Biochemist: The target is a putative 4-hydroxy-4-methyl-2-oxoglutarate aldolase from Laribacter hongkongensis, paired here with a 71-residue minibinder.

Target: MDFLTADLCDEFSDRLQILAPGYASFGGHARFAGRIATLKVFEDNSRVREMLSEPGEGRVLVVDGGGSRRCALVGDQLGALAVRNGWAGIVVYGCIRDSVALGLLPLGVRALATHPLKSVKNGVGERELAVTFDGATFRPGDWLYADEDGVITSPDPLL

Starting binder: MKTSAELFREVKEQFQRGEITRAEAKAAMREIVADHGGDRFSPAEYRKQERKAMRILAFVALGEPLLDEDD

This is the structural model for those sequences.
Amino acid sequence: MDFLTADLCDEFSDRLQILAPGYASFGGHARFAGRIATLKVFEDNSRVREMLSEPGEGRVLVVDGGGSRRCALVGDQLGALAVRNGWAGIVVYGCIRDSVALGLLPLGVRALATHPLKSVKNGVGERELAVTFDGATFRPGDWLYADEDGVITSPDPLL
Amino acid sequence: MKTSAELFREVKEQFQRGEITRAEAKAAMREIVADHGGDRFSPAEYRKQERKAMRILAFVALGEPLLDEDD
């Protein structure tokens, strides 16, 4: 990975959107990028498991979890599944758990916070919709760039 | 200075290329887990965390199965 989000903002500011601050880094990769795949869920991680079980192809999964702070949508096993299947990262509008184990994985993970309680698995959620939270719209097939300073998205590759 | 994730990736690649045995890979991964977060880990004080981390790393690097998990 050979980019800095601050440099990309300096060069391409009117071609990108910036996720507002408040998304901590929990994965072993503080810097990651890829095409976007999306999920819209609420306190149910069934579709997160489904998506991460598919070939990631270097994509980043953006999970709109409604900002819930009542349970975790991603833990160590889904993180391990993501790595095994070739995902570059996961960005969660919501919470994760197993942060020590996630920090060992070669995977980007950004989320609002940790939460020790797992989510339900009732088979609910929608795939491949545009999702909007905290000042940015993430669209399937657009590009995401993340590093220590933030998360940005663009309809076109910036590298 | 290499991160824990970079060190883990190296162990995974060495194992996949046949350069180290499963036992050698697990020993290296235990050292990575013990050093994770700098000097804040003591394996004796974090034995459950070590076992959980090792299970996940063995699944990713060594092809060992996960047991009983949804997240």
């Amino acid at each position: 990975m050979d980019f800095l989000t601050a440099d990309l903002c300096d060069e391409f500011s009117d071609r990108l959107q910036i996720l507002a601050p408040g998304y901590a880094s929990f994965g072993g990769h503080a810097r990651f990028a890829g095409r976007i795949a999306t999920l819209k869920v609420f306190e149910d991680n069934s579709r997160v498991r489904e998506m991460l079980s598919e070939p990631g192809e270097g994509r980043v999964l953006v999970v709109d979890g409604g900002g819930s702070r009542r349970c975790a949508l991603v833990g160590d096993q889904l993180g391990a599944l993501a790595v095994r299947n070739g995902w570059a990262g996961i960005v969660v509008y919501g919470c994760i758990r197993d942060s020590v184990a996630l920090g060992l994985l070669p995977l980007g993970v950004r989320a609002l916070a940790t939460h020790p309680l797992k989510s339900v698995k009732n088979g609910v959620g929608e795939r491949e919709l545009a999702v909007t939270f905290d000042g940015a719209t993430f669209r399937p097939g657009d590009w995401l760039y993340a590093d220590e300073d933030g998360v940005i998205t663009s309809p076109d590759p910036l590298l | 200075m290499k991160t824990s994730a970079e060190l883990f990736r190296e162990v995974k690649e060495q194992f996949q290329r046949g350069e180290i045995t499963r036992a050698e890979a697990k020993a290296a991964m235990r050292e990575i887990v013990a050093d994770h977060g700098g000097d804040r880990f003591s394996p004796a004080e974090y034995r459950k965390q070590e076992r959980k981390a090792m299970r996940i790393l063995a699944f990713v690097a060594l092809g060992e199965p996960l047991l009983d998990e949804d997240d």

What does the site look like?

Structural biologist: It spans the target's helical stretches around D76 to R84 and V100 to L104, plus neighbouring loops, mixing nonpolar and charged side chains. The binder meets it with three helices and an acidic tail. All structures and binding outcomes here are computed, not measured.

Biochemist: The starting binder is our working design. What does H36L/D70V do?

Structural biologist: The binder's H36, in helix 2, hydrogen-bonds to the target's V100 backbone and rests against V100, G103 and L104. Tail residue D70 grazes the target's R49, Q77, L78, K118 and K121. Predicted binding is weaker, so neither mutation stays. The model cannot place this design reliably; losing a hydrogen bond or a charge near basic residues might contribute.

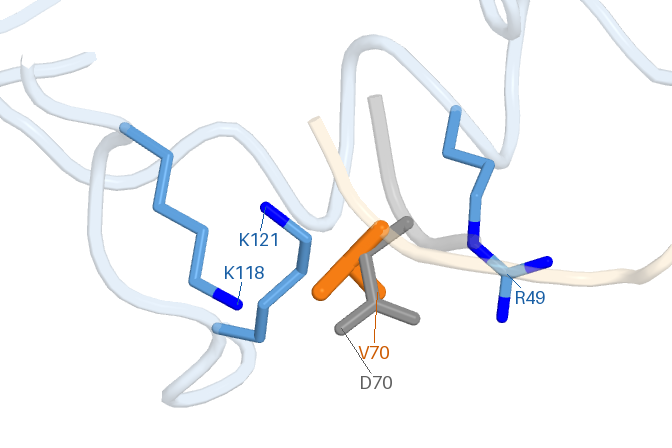
Binder mutation D70V is shown with the old side chain gray, the new one orange, and target residues R49, K118 and K121 blue. The close-ups each come from a single predicted structure, whose polar contacts are dashed; the text goes by what most predictions agree on, which may be fewer bonds.

Biochemist: And T3S/H36L/L66V?

Structural biologist: Besides H36, this changes two binder loop residues: T3, which skims the target's G28, and L66, which leans on its Q77. The combination is predicted to impair binding and is dropped. With no dependable bound structure, the cause stays open.

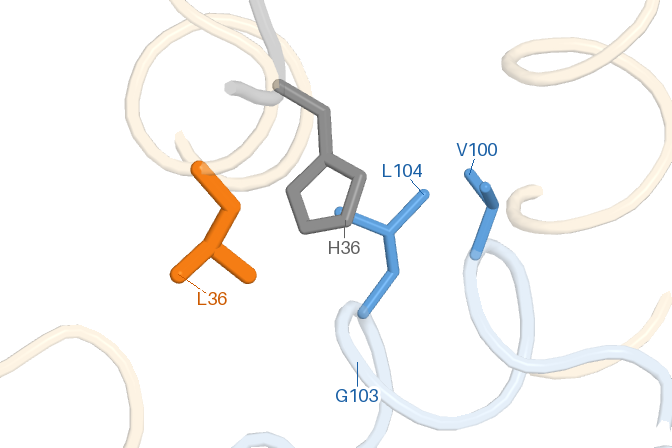
H36L is shown beside target residues V100, G103 and L104.

Biochemist: What about K52T/L66S?

Structural biologist: K52, in binder helix 3, forms salt bridges with the target's D76 and D98, while L66 meets its Q77. Predicted affinity decreases, and the working design stands. The binder's placement is uncertain, but threonine cannot supply lysine's charge and serine offers little packing surface, so either could matter.

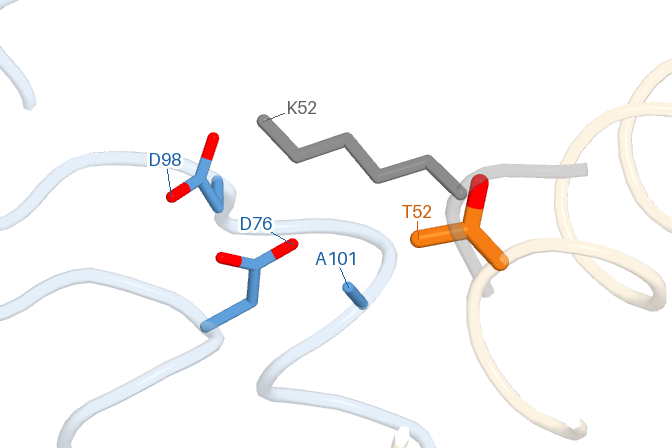
K52T is shown with target residues D76, D98 and A101.

Biochemist: How does A5Y/F8M/A53W fare?

Structural biologist: In binder helix 1, A5 touches the target's G28 and P106, and F8 also meets P106. A53, in helix 3, just reaches the target's L104. The set is predicted to be harmful and is discarded. No trustworthy arrangement emerges, though large rings replacing alanines could crowd the interface.

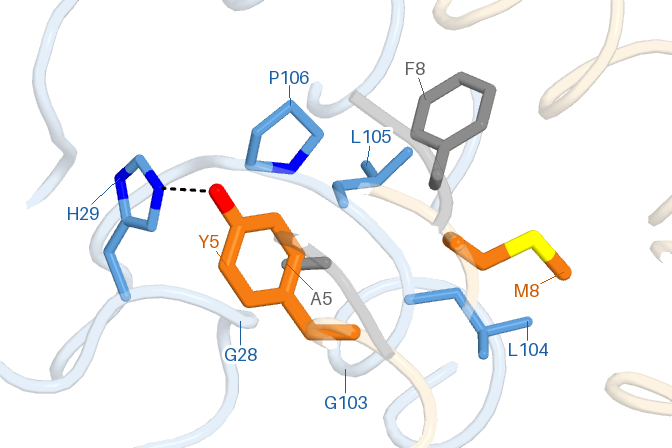
A5Y/F8M is shown near target residues G28, H29 and G103 to P106.

Biochemist: What happens with A53L/E69S?

Structural biologist: A53 has only that glancing contact, and tail residue E69 brushes the target's R49 and Q77. Predicted binding is much stronger, making this the working design. L53 nestles against the target's A101 and L104, while S69 holds no lasting contact. Better coverage of that nonpolar patch is a likely reason, although the mutations come together.

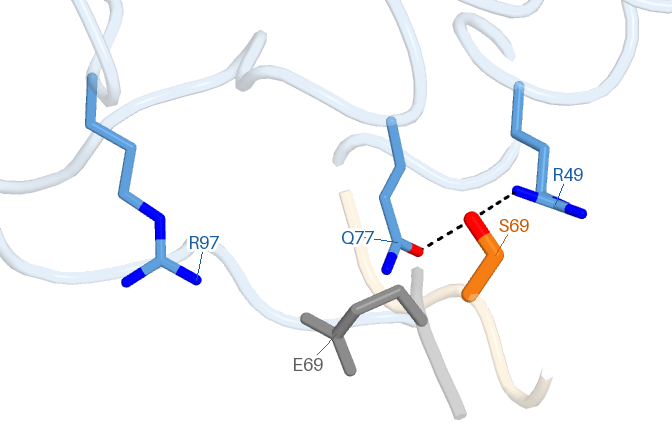
E69S is shown with target residues R49, Q77 and R97.

Biochemist: From there, what about H36L/S69E?

Structural biologist: H36 still has its original partners, and S69 has none. Predicted affinity is essentially unchanged, so the working design stays. L36 retains only the target's L104, and E69 finds no stable partner. The binder's F59 gains a backbone hydrogen bond to the target's R84, while helix 1 loses some packing. Histidine's hydrogen bond seems dispensable in this setting.

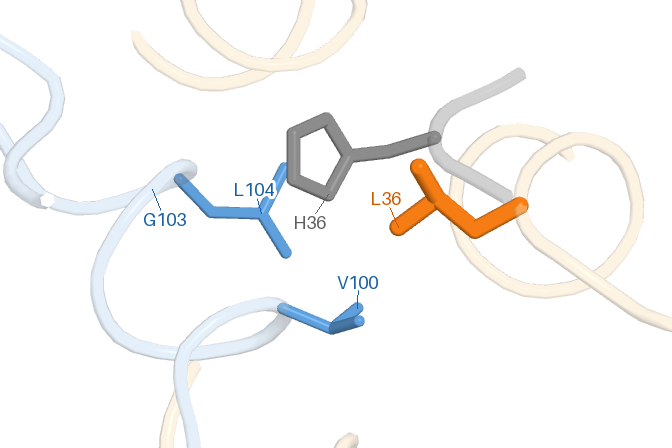
H36L appears against target residues V100, G103 and L104.

Biochemist: And K12R/L53A/S69D?

Structural biologist: Neither K12, in helix 1, nor S69 engages the target consistently, whereas L53 covers its A101 and L104. This design is predicted to impair binding severely and is set aside. A53 scarcely reaches L104, and R12 skims the target's V83 and R84. D69 gains a backbone hydrogen bond to the target's Q77 and a salt bridge with K118, but the lost leucine packing probably outweighs them.

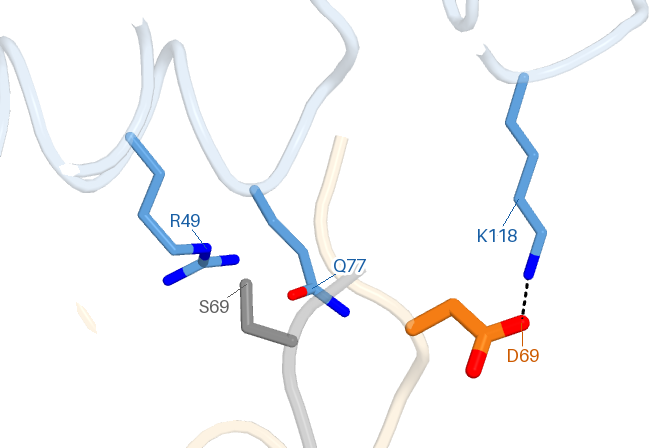
S69D is shown with target residues R49, Q77 and K118.

Biochemist: What does H36L/I56V give?

Structural biologist: H36 lies along the target's V100, G103 and L104, and I56, in helix 3, against its D76 and Q77. Predicted affinity decreases, so both mutations are left behind. L36 keeps only L104, and V56 only D76. Since H36L is tolerated alongside S69E, I suspect valine's shorter reach.

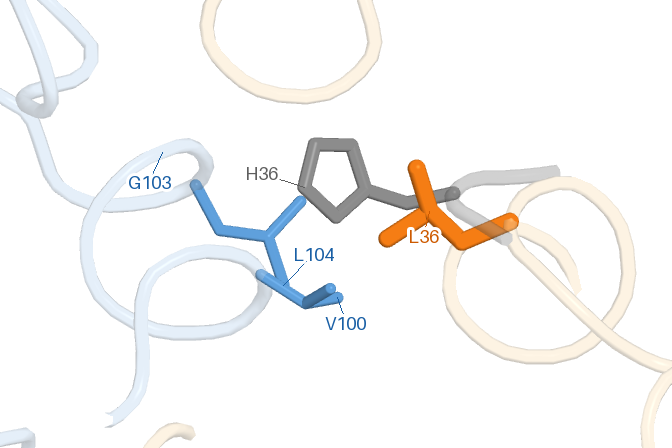
H36L is drawn among target residues V100, G103 and L104.

Biochemist: How about E6L/F59T/L66S?

Structural biologist: E6, in helix 1, has no regular partner. F59, in helix 3, lies across the target's A80, L81 and R84, and L66 meets its Q77. Predicted binding is far weaker, and the working design remains. The complex cannot be modelled with confidence, but swapping large nonpolar side chains for small polar ones plausibly removes important packing.

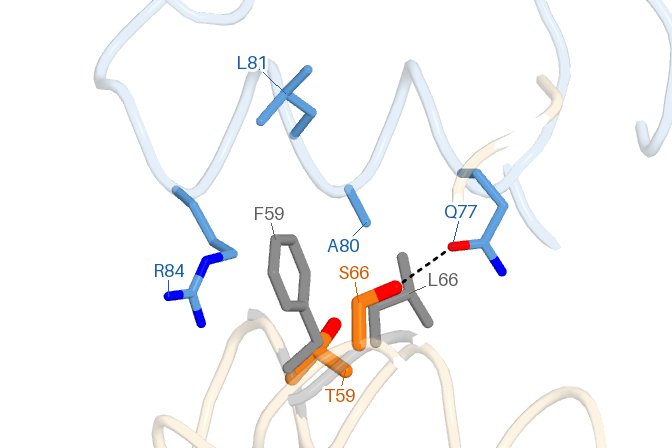
F59T/L66S is shown with target residues Q77, A80, L81 and R84.

Biochemist: And R9Q/S69D?

Structural biologist: R9, in helix 1, rests on the target's P106, while S69 remains unengaged. The pair is predicted to improve binding and joins the working design. Q9 keeps the P106 contact, and D69 lightly touches the target's R49, Q77 and K121. These contacts explain little, though a more negative binder may suit the nearby basic residues.

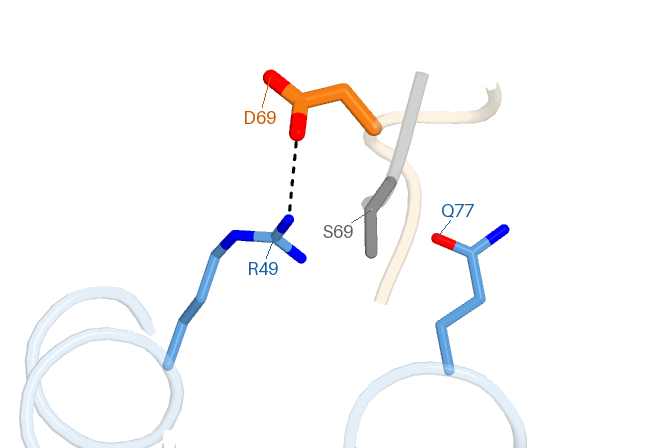
S69D appears beside target residues R49 and Q77.

Biochemist: What follows from F41Y/L53A?

Structural biologist: The binder's loop residue F41 has no persistent contact here, and L53 sits on the target's A101 and L104. Predicted affinity decreases sharply, so neither mutation is kept. Y41 stays unengaged, A53 only grazes L104, and packing on the target's P106 and Q77 is lost elsewhere. Uncovering the nonpolar patch again looks costly.

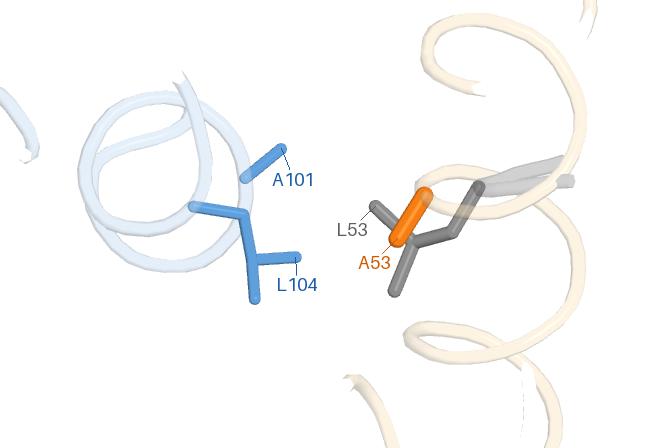
L53A is shown with target residues A101 and L104.

Biochemist: What about G37L/Q49L/L53A?

Structural biologist: G37, in helix 2, and Q49, in helix 3, lack steady partners, while L53 covers that same patch. Together the mutations are predicted to be helpful, and this becomes the working design. L49 settles against the target's V100, L37 brushes it, and A53 hardly meets L104. The binder's K52 also regains salt bridges with the target's D76 and D98. Those bridges and the new leucine packing may compensate for giving up L53.

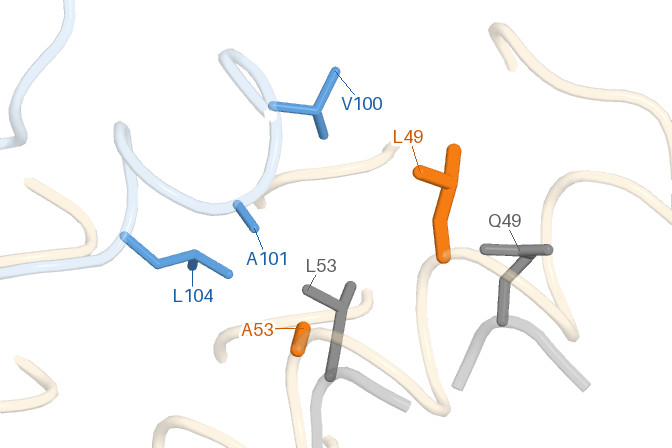
Q49L/L53A is shown with target residues V100, A101 and L104.

Biochemist: How does Q16E/H36Y/G38V compare?

Structural biologist: Q16, in helix 1, and loop residue G38 make no sustained contact. H36 hydrogen-bonds to the target's V100 backbone and touches G103 and L104. The mutations are predicted to be harmless but bring no clear gain, so they are not adopted. Y36 keeps those contacts and adds V100 packing, while E16 and V38 remain unengaged. The tail loses salt bridges to the target's R49 and R97, perhaps cancelling any benefit.

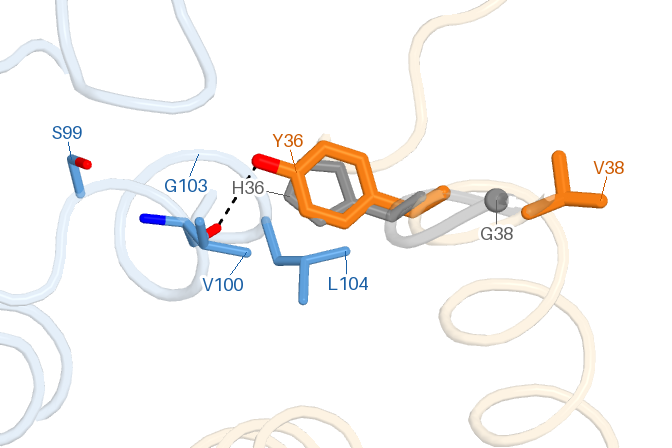
H36Y/G38V is shown with target residues S99, V100, G103 and L104.

Biochemist: And A5R/H36Y?

Structural biologist: A5 fits against the target's G28 and P106, and H36 has the contacts just described. Predicted binding is weaker, leaving the working design unchanged. R5 adds hydrogen bonds to the target's G28 backbone and H29, and Y36 behaves as before, with the same tail salt bridges lost. Tyrosine is tolerated in the previous design, so arginine is the likelier burden, although its contacts do not show why.

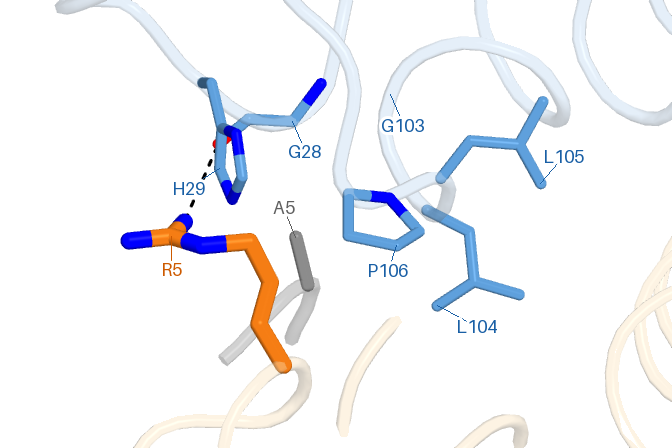
A5R is shown near target residues G28, H29 and G103 to P106.

Biochemist: Which design ranks highest overall?

Structural biologist: The one carrying R9Q/G37L/Q49L/E69D relative to the start. Its predicted binding is far stronger than the starting binder's, and its interface is modelled with confidence.

Final binder: MKTSAELFQEVKEQFQRGEITRAEAKAAMREIVADHLGDRFSPAEYRKLERKAMRILAFVALGEPLLDDDD

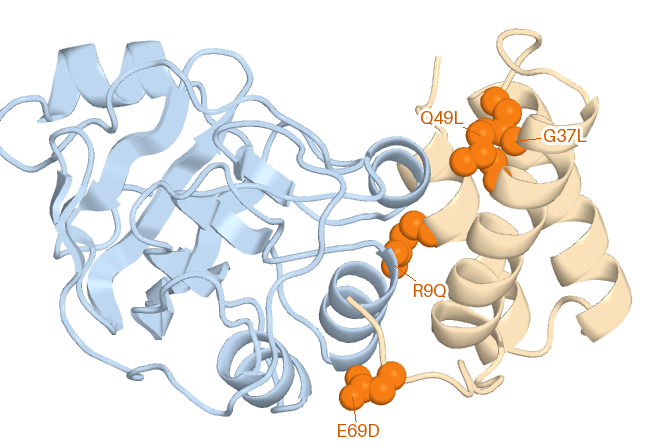
The final complex is shown with the target pale blue, the binder pale orange, and side chains differing from the start as orange spheres.

Biochemist: So what does this target want from a binder?

Structural biologist: The predictions favor a nonpolar face on helix 3, with I56, F59 and V60 around the target's A80, and a positive K52 facing its D76 and D98. They also favor a leucine reaching the target's V100 to L104 patch, from position 53 or, in the company of L37, from position 49.

At the edges, the binder's small A5 and aromatic F8 meet the target's P106, and L66 covers its Q77. Position 36 accepts histidine and, in some combinations, leucine or tyrosine. An acidic tail suits the basic surroundings: D69 pairs with the target's R49, D70 with its R97, and D71 with its R97 and K121.

The predictions disfavor removing L53 without replacement packing, along with combinations that enlarge position 5, neutralize K52, or shrink I56, F59 or L66. Because mutations come in groups, these individual preferences remain inferences.